A nanobody against a Spirochaetota glutaredoxin

Target, glutaredoxin from Spirochaetota: MNFADLPFERKIGQKSDRNIVVYALSTCGFCKKAMSFLDEEGFSYSYIHVDKIPLETKNELKKELKEKFNENVAFPFAIFDDQEHLVGFIRPDWERTLGLEKR

Starting nanobody binder, numbered sequentially like the target: QVQLVETGGGLVQAGGSLRLSCAASGNISNFLNVGWYRQAPGKQRELVAAITSGGSTYYADSVQGRFTISRDNAKNAVYLQMNSLTPEDTAVYFCNAGRISGYSPGRLENYWGQGTQVTVSS

Backbone model:
Amino acid sequence: MNFADLPFERKIGQKSDRNIVVYALSTCGFCKKAMSFLDEEGFSYSYIHVDKIPLETKNELKKELKEKFNENVAFPFAIFDDQEHLVGFIRPDWERTLGLEKR
Amino acid sequence: QVQLVETGGGLVQAGGSLRLSCAASGNISNFLNVGWYRQAPGKQRELVAAITSGGSTYYADSVQGRFTISRDNAKNAVYLQMNSLTPEDTAVYFCNAGRISGYSPGRLENYWGQGTQVTVSS
């Protein structure tokens, strides 16, 4: 599939040095919490609400994500720098991945 | 495949105004954001302003209230109106645009123009 044709949206913050892509459902509470966390921390990121695309496209997308990351797809599904991924919103995991673990 | 070309740079006196233009050679309908960075001699490149496909804008604190970003989708162009310029705005200004890669679900591809010099004299 051509990912550039999917209806991604962008949020811009002062921290634009990471490539963050979030696959979400528009009604998902953990998806909203994850993106609110990114907003509060000032990260730029791209996101898509996969419940708003055609079912065939959603199924193909989930298959490609599963193949690339060797992971069953659940939401939020976040990709960092085209390499790391996290499934669900577990704040300590997101903080560690984003280099925010400080005392 | 997409080329960005900046115009509108030049020499201006402090307090003056300039309007930068960025023309894209390809279709930018799937671009998520377009924006402007600048780099002064001896400094790191910094994000100045950006506008998303949804129309949301971002401005660095140093330019808030003086600079205005806008886009014209019919002309495939992005503009930066720069008012109340000071010598500290002297830099090379770069147009930037980003979109998700067509072949990777996690990659944001960035496109850059060649830059245009803005020099503000006292």

All structures and changes in binding described here were computational predictions, and none was checked by measurement.

1. The replacement Thr52→Asp altered a binder CDR2 residue that lay against target Arg10 and Ile12. In the model, it appeared to leave the binder worse at binding, and the starting design remained the running best. Asp52 only grazed Arg10 and lost Ile12, probably because a carboxylate is a poor partner for a hydrocarbon side chain.

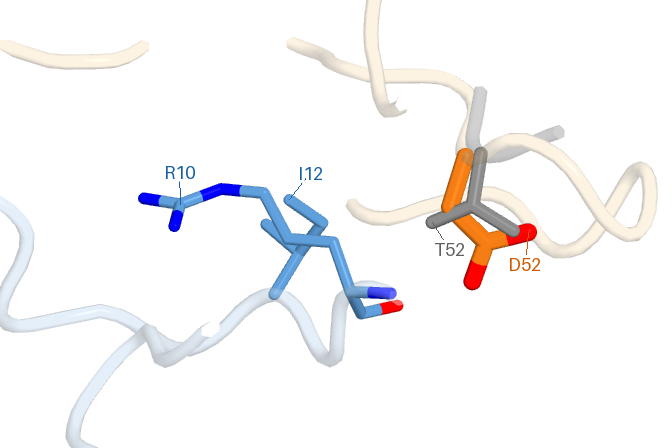
Thr52→Asp beside target Arg10 and Ile12, with the old side chain gray, the new one orange and target residues blue. In every panel, a dashed line is a polar contact in that particular model; the text follows the consensus of the predictions, so the two can differ.

2. Ile100→Phe changed a CDR3 residue nestled against target Phe3, Phe8 and Val21. Carrying it, the binder was predicted to attach more firmly, and this became the running best. Phe100 kept all three partners, while binder Ser101 gained a backbone hydrogen bond with target Ala4 and binder Leu108 met target Arg10. The larger ring probably filled this hydrophobic patch more completely.

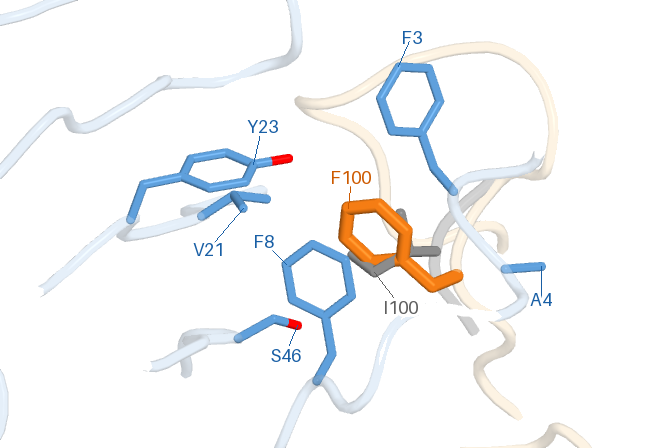
Ile100→Phe among target Phe3, Ala4, Phe8, Val21, Tyr23 and Ser46.

3. Tyr103→Arg replaced a binder residue that only brushed target Phe3. Following the replacement, the modelled complex showed impaired binding, and it was dropped. Arg103 was just as peripheral. Binder Gly106 gained a hydrogen bond to target Asn19 and binder Leu108 left target Arg10, but the contacts offered no clear explanation.

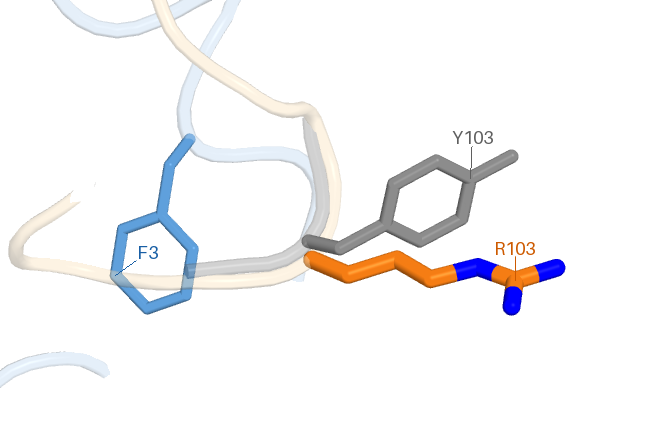
Tyr103→Arg near target Phe3.

4. Gly102→Ala and Gly106→Pro were tried together. Binder Gly102 had shared a backbone hydrogen bond with target Phe3, and Gly106 had lightly touched target Asn19, Val21, Ile79 and Asp82. The variant was predicted to engage the target far less strongly than the running best, and was discarded. The binder shifted, Pro106 found no lasting partner, and the backbone bonds to target Phe3 and Ala4 disappeared, as did some CDR2 packing. Either replacement could have restricted a loop shape that glycine allowed.

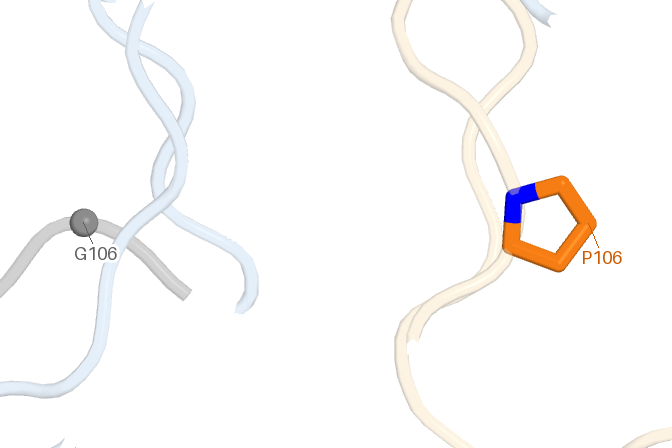
Gly106→Pro, with the old binder laid onto the new pose and no target residue near enough to draw.

5. Ser101→Trp and Gly106→Asn altered the binder's backbone partner for target Ala4 and the glycine near target Asp82. The variant showed greatly reduced predicted binding and was not kept. Trp101 lost the Ala4 bond and merely skimmed target Phe3. Asn106 met target Phe69, Ile79 and Asp82, hydrogen-bonding to the last one's backbone, but binder Pro105 and Arg107 lost packing. The added bulk, at either position, may have unseated the loop.

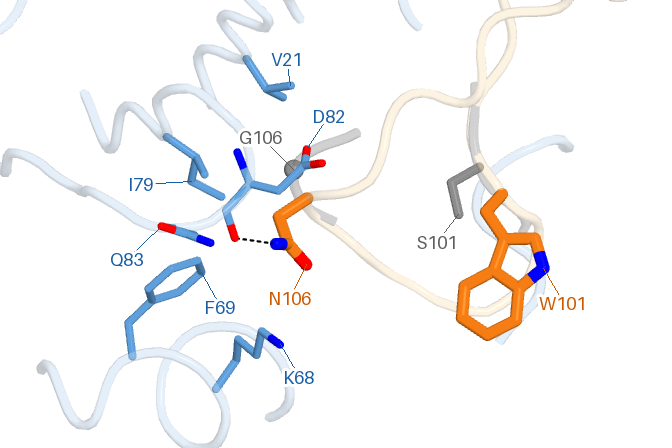
Ser101→Trp and Gly106→Asn, with target Val21, Lys68, Phe69, Ile79, Asp82 and Gln83.

6. Gly102→Asn was combined with Ser104→Asp. The binder's glycine had bonded to the backbone of target Phe3, and its serine to target Lys68 and Asp82. In the model, the pair appeared to leave the binder far worse at binding, and both were dropped. Asn102 kept the Phe3 bond, although the neighboring bond to target Ala4 was lost. Asp104 formed a salt bridge with Lys68 but sat close to the like-charged Asp82. Repulsion was a plausible cause, though neither replacement was tested alone.

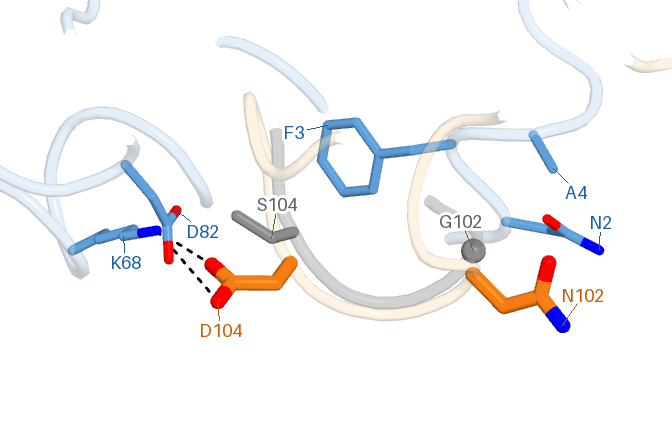
Gly102→Asn and Ser104→Asp, with target Asn2, Phe3, Ala4, Lys68 and Asp82.

7. Leu32→Gln and Gly98→Leu changed a CDR1 residue resting on target Phe8 and a CDR3 residue with no stable target contact. With both, the binder was expected to attach more firmly, and it became the running best. Gln32 lay against target Arg10 and hydrogen-bonded to target Ser46, while Leu98 grazed target Arg10 and Asn19. Binder Asn33 gained a hydrogen bond to Arg10, and binder Phe100 reached target Ala4 as Ser101 lost its bond there. The new polar contacts may have helped, but the two replacements could not be credited separately.

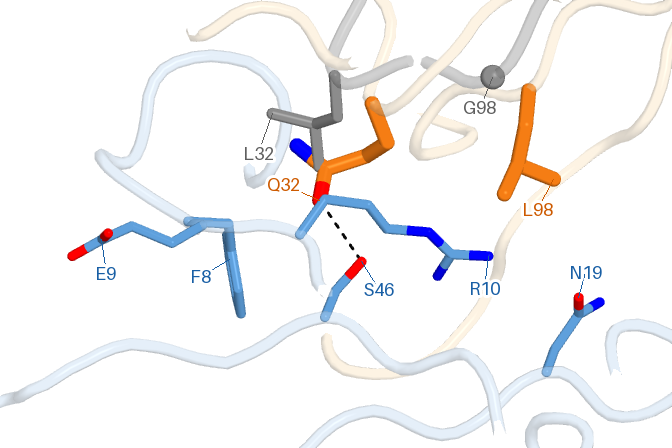
Leu32→Gln and Gly98→Leu, with target Phe8, Glu9, Arg10, Asn19 and Ser46.

8. Asn33→Ser shortened a binder residue that hydrogen-bonded to target Arg10 and pressed against both it and Ile12. Afterwards the complex showed essentially unchanged predicted binding, so asparagine stayed. Ser33 made only glancing contact with either, but binder Leu98 settled against Arg10, perhaps compensating.

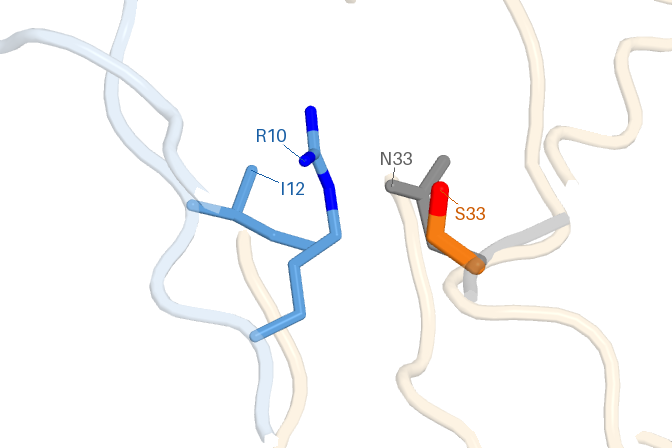
Asn33→Ser beside target Arg10 and Ile12.

9. Ser104→Asn revisited the binder's hydrogen-bonding partner for target Lys68 and Asp82. The variant was computed to engage the target about as strongly as the running best, and was not adopted. Asn104 preserved both bonds, suggesting that either neutral polar side chain could serve these oppositely charged neighbors.

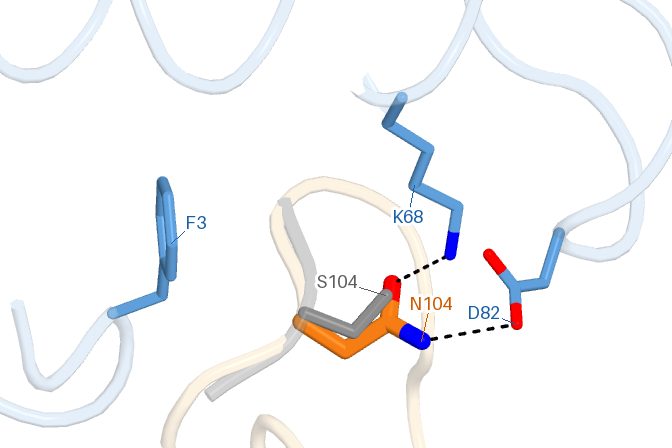
Ser104→Asn with target Phe3, Lys68 and Asp82.

10. Tyr103→Asp removed a binder ring that by now rested on target Met1 and Asn2. The variant showed about the same predicted binding, and tyrosine stayed. Asp103 only brushed target Phe3, and binder Phe100 lost its packing there. The ring's contacts with the target's N-terminus apparently contributed little.

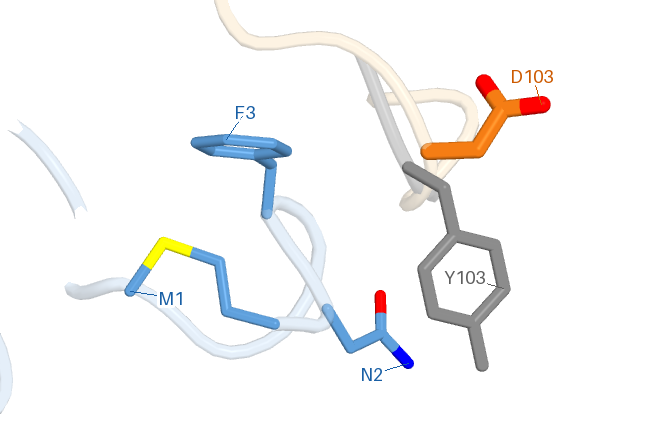
Tyr103→Asp near target Met1, Asn2 and Phe3.

11. Thr52→Asp was tried again, with the binder's threonine still against target Arg10 and Ile12. In the model, it appeared to weaken binding, and was rejected. Asp52 lay against Arg10 this time but formed no salt bridge, and again lost Ile12. Threonine's methyl group probably suited this spot better than a charge.

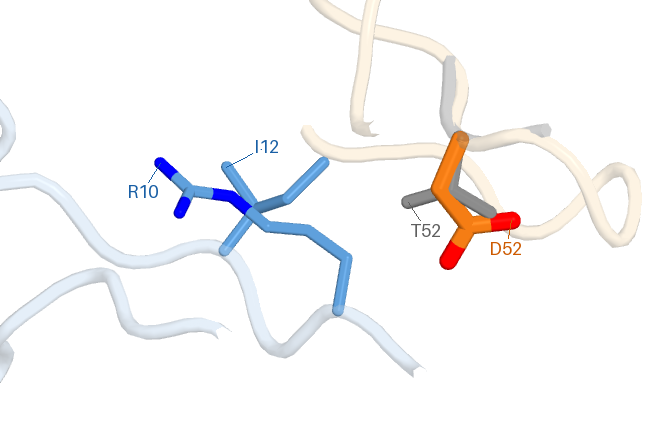
Thr52→Asp in the later binder, beside target Arg10 and Ile12.

12. Tyr103→Trp enlarged the binder ring lying on target Met1 and Asn2. Carrying it, the binder was predicted to attach with about equal firmness, so the running best stood. Trp103 only skimmed target Met1 and Phe3, apparently finding no pocket to fill.

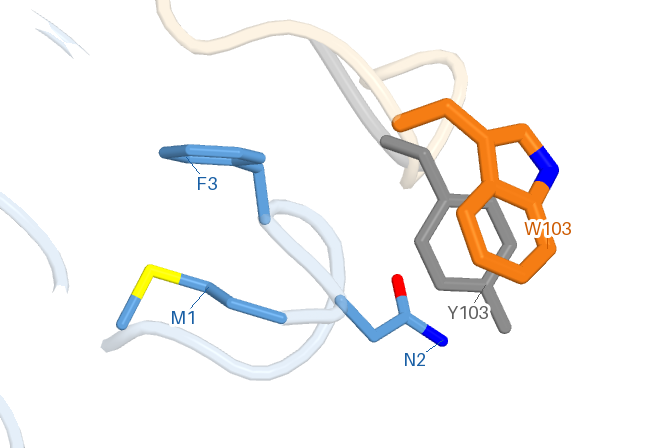
Tyr103→Trp near target Met1, Asn2 and Phe3.

13. Arg107→Val replaced a binder residue that leaned on target Asp82, though without the salt bridge it had made in the starting design. Following the replacement, the modelled complex showed improved binding and became the running best. Val107 still met Asp82. Binder Ser101 regained its bond to target Ala4, and binder Pro105 reached target Glu64 and traded a backbone hydrogen bond to target Tyr23 for one to Lys68. The binder's Phe100 lost target Phe3, and its Ser104 lost the bond to Asp82. The compact, branched valine may have helped the loop settle differently.

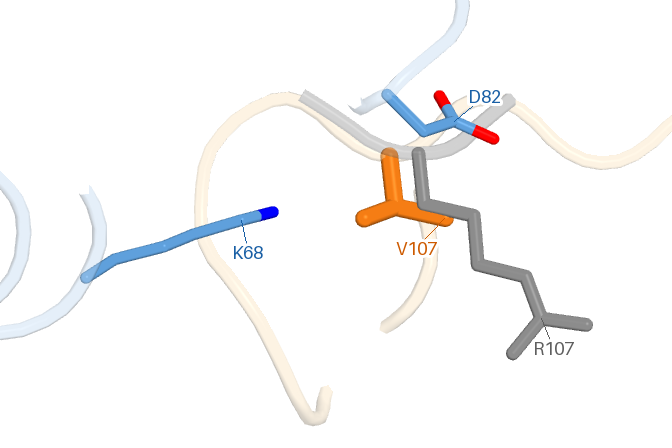
Arg107→Val with target Lys68 and Asp82.

14. Tyr58→Leu changed a CDR2 residue spanning target Ile12, Gly13 and Gln14. The variant was predicted to engage the target less strongly than the running best, and was set aside. Leu58 reached only Ile12, with which binder Asn33 also lost contact. Leucine was probably too short to cover this loop as the flat ring had.

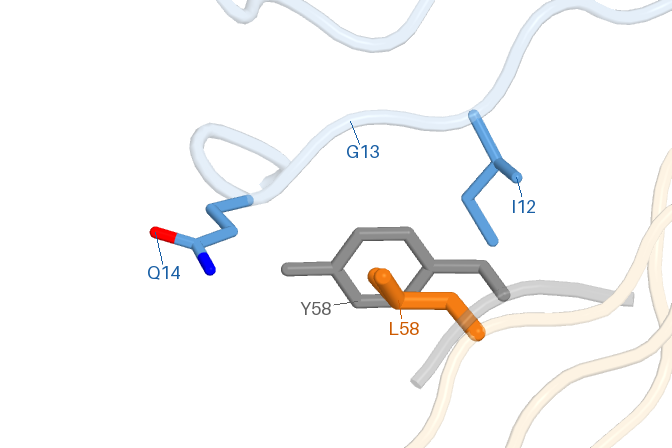
Tyr58→Leu against target Ile12, Gly13 and Gln14.

15. Pro105→Gly removed a binder ring seated among target Phe3, Glu64, Leu65 and Lys68. The variant showed sharply reduced predicted binding and was discarded. Gly105 made only faint contacts and lost the backbone bond to Lys68, while binder Gln32 came away from target Arg10 and Ser46. Proline likely both filled this site and stiffened the loop.

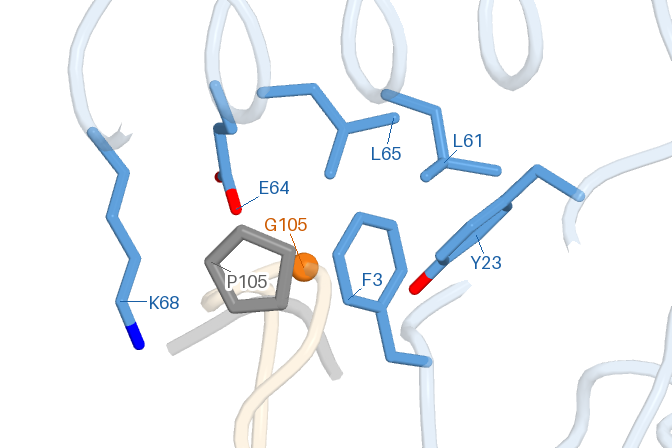
Pro105→Gly among target Phe3, Tyr23, Leu61, Glu64, Leu65 and Lys68.

16. Gly102→Ala was tried alone, at the binder's backbone link to target Phe3. In the model, it appeared to leave binding no better or worse, and glycine stayed. Ala102 kept the bond. This tolerance pointed toward Gly106→Pro as the trouble in trial 4, although the surrounding binder had since changed.

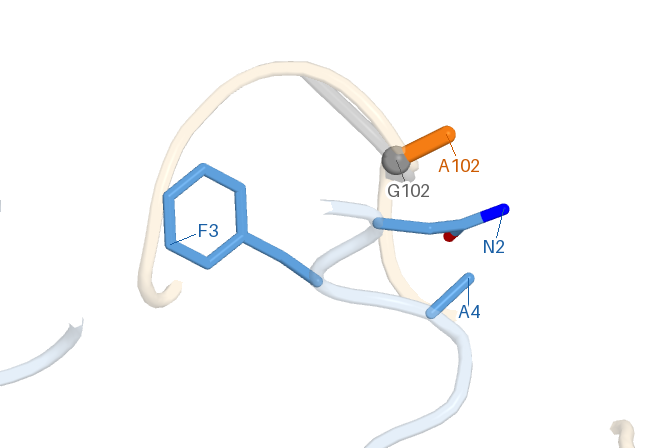
Gly102→Ala beside target Asn2, Phe3 and Ala4.

17. Gly102→Ser placed a hydroxyl at the same link to target Phe3. With it, the binder was expected to attach about as firmly as before, and the running best stood. Ser102 kept the backbone bond and added a hydrogen bond to target Asn2, which may have merely replaced one to water.

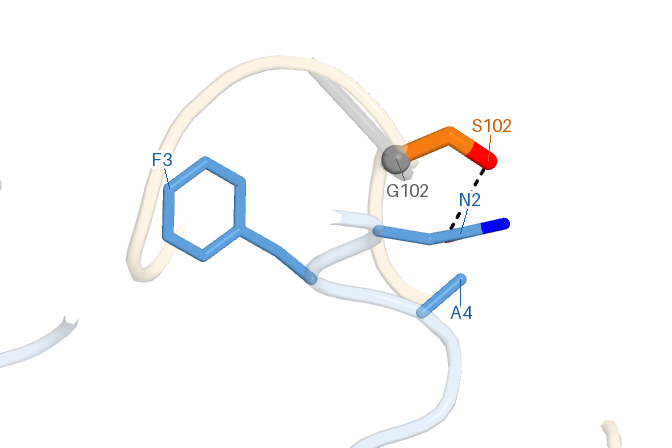
Gly102→Ser beside target Asn2, Phe3 and Ala4.

The best design overall came from trial 13. It carried Leu32→Gln, Gly98→Leu, Ile100→Phe and Arg107→Val, and was predicted to bind far better than the starting nanobody, with a confidently modelled interface.

Final binder: QVQLVETGGGLVQAGGSLRLSCAASGNISNFQNVGWYRQAPGKQRELVAAITSGGSTYYADSVQGRFTISRDNAKNAVYLQMNSLTPEDTAVYFCNALRFSGYSPGVLENYWGQGTQVTVSS

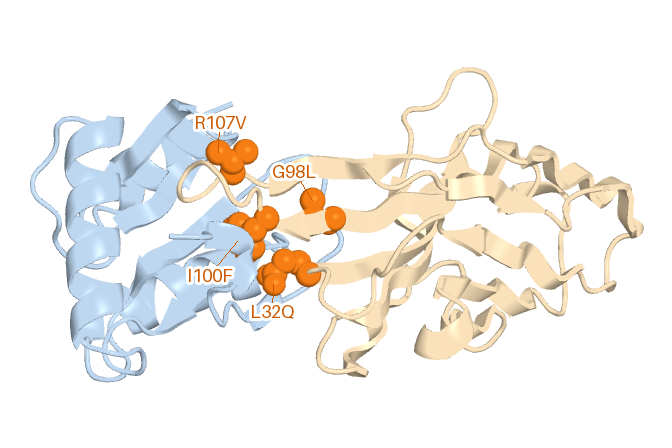
The whole final complex, with the target pale blue, the binder pale orange and the side chains that differ from the start as orange spheres.

For this target, the predictions favored a CDR3 with an aromatic ring at binder position 100, against target Ala4, Phe8, Val21 and Ser46, and proline at 105, among target Phe3, Glu64, Leu65 and Lys68. Small residues at 101 and 102 accommodated backbone bonds to target Ala4 and Phe3. Position 104 suited a neutral polar side chain, and 107 did better with valine than arginine. Around target Arg10 and Ile12, the predictions favored threonine at binder position 52, tyrosine at 58, and glutamine at 32 together with leucine at 98. Binder positions 33 and 103 were more tolerant.

They argued against aspartate at binder position 52, leucine at 58, arginine at 103 and especially glycine at 105. Tryptophan at 101, asparagine at 102, aspartate at 104 and any replacement of Gly106 also warranted caution, though each was tested only as half of a pair.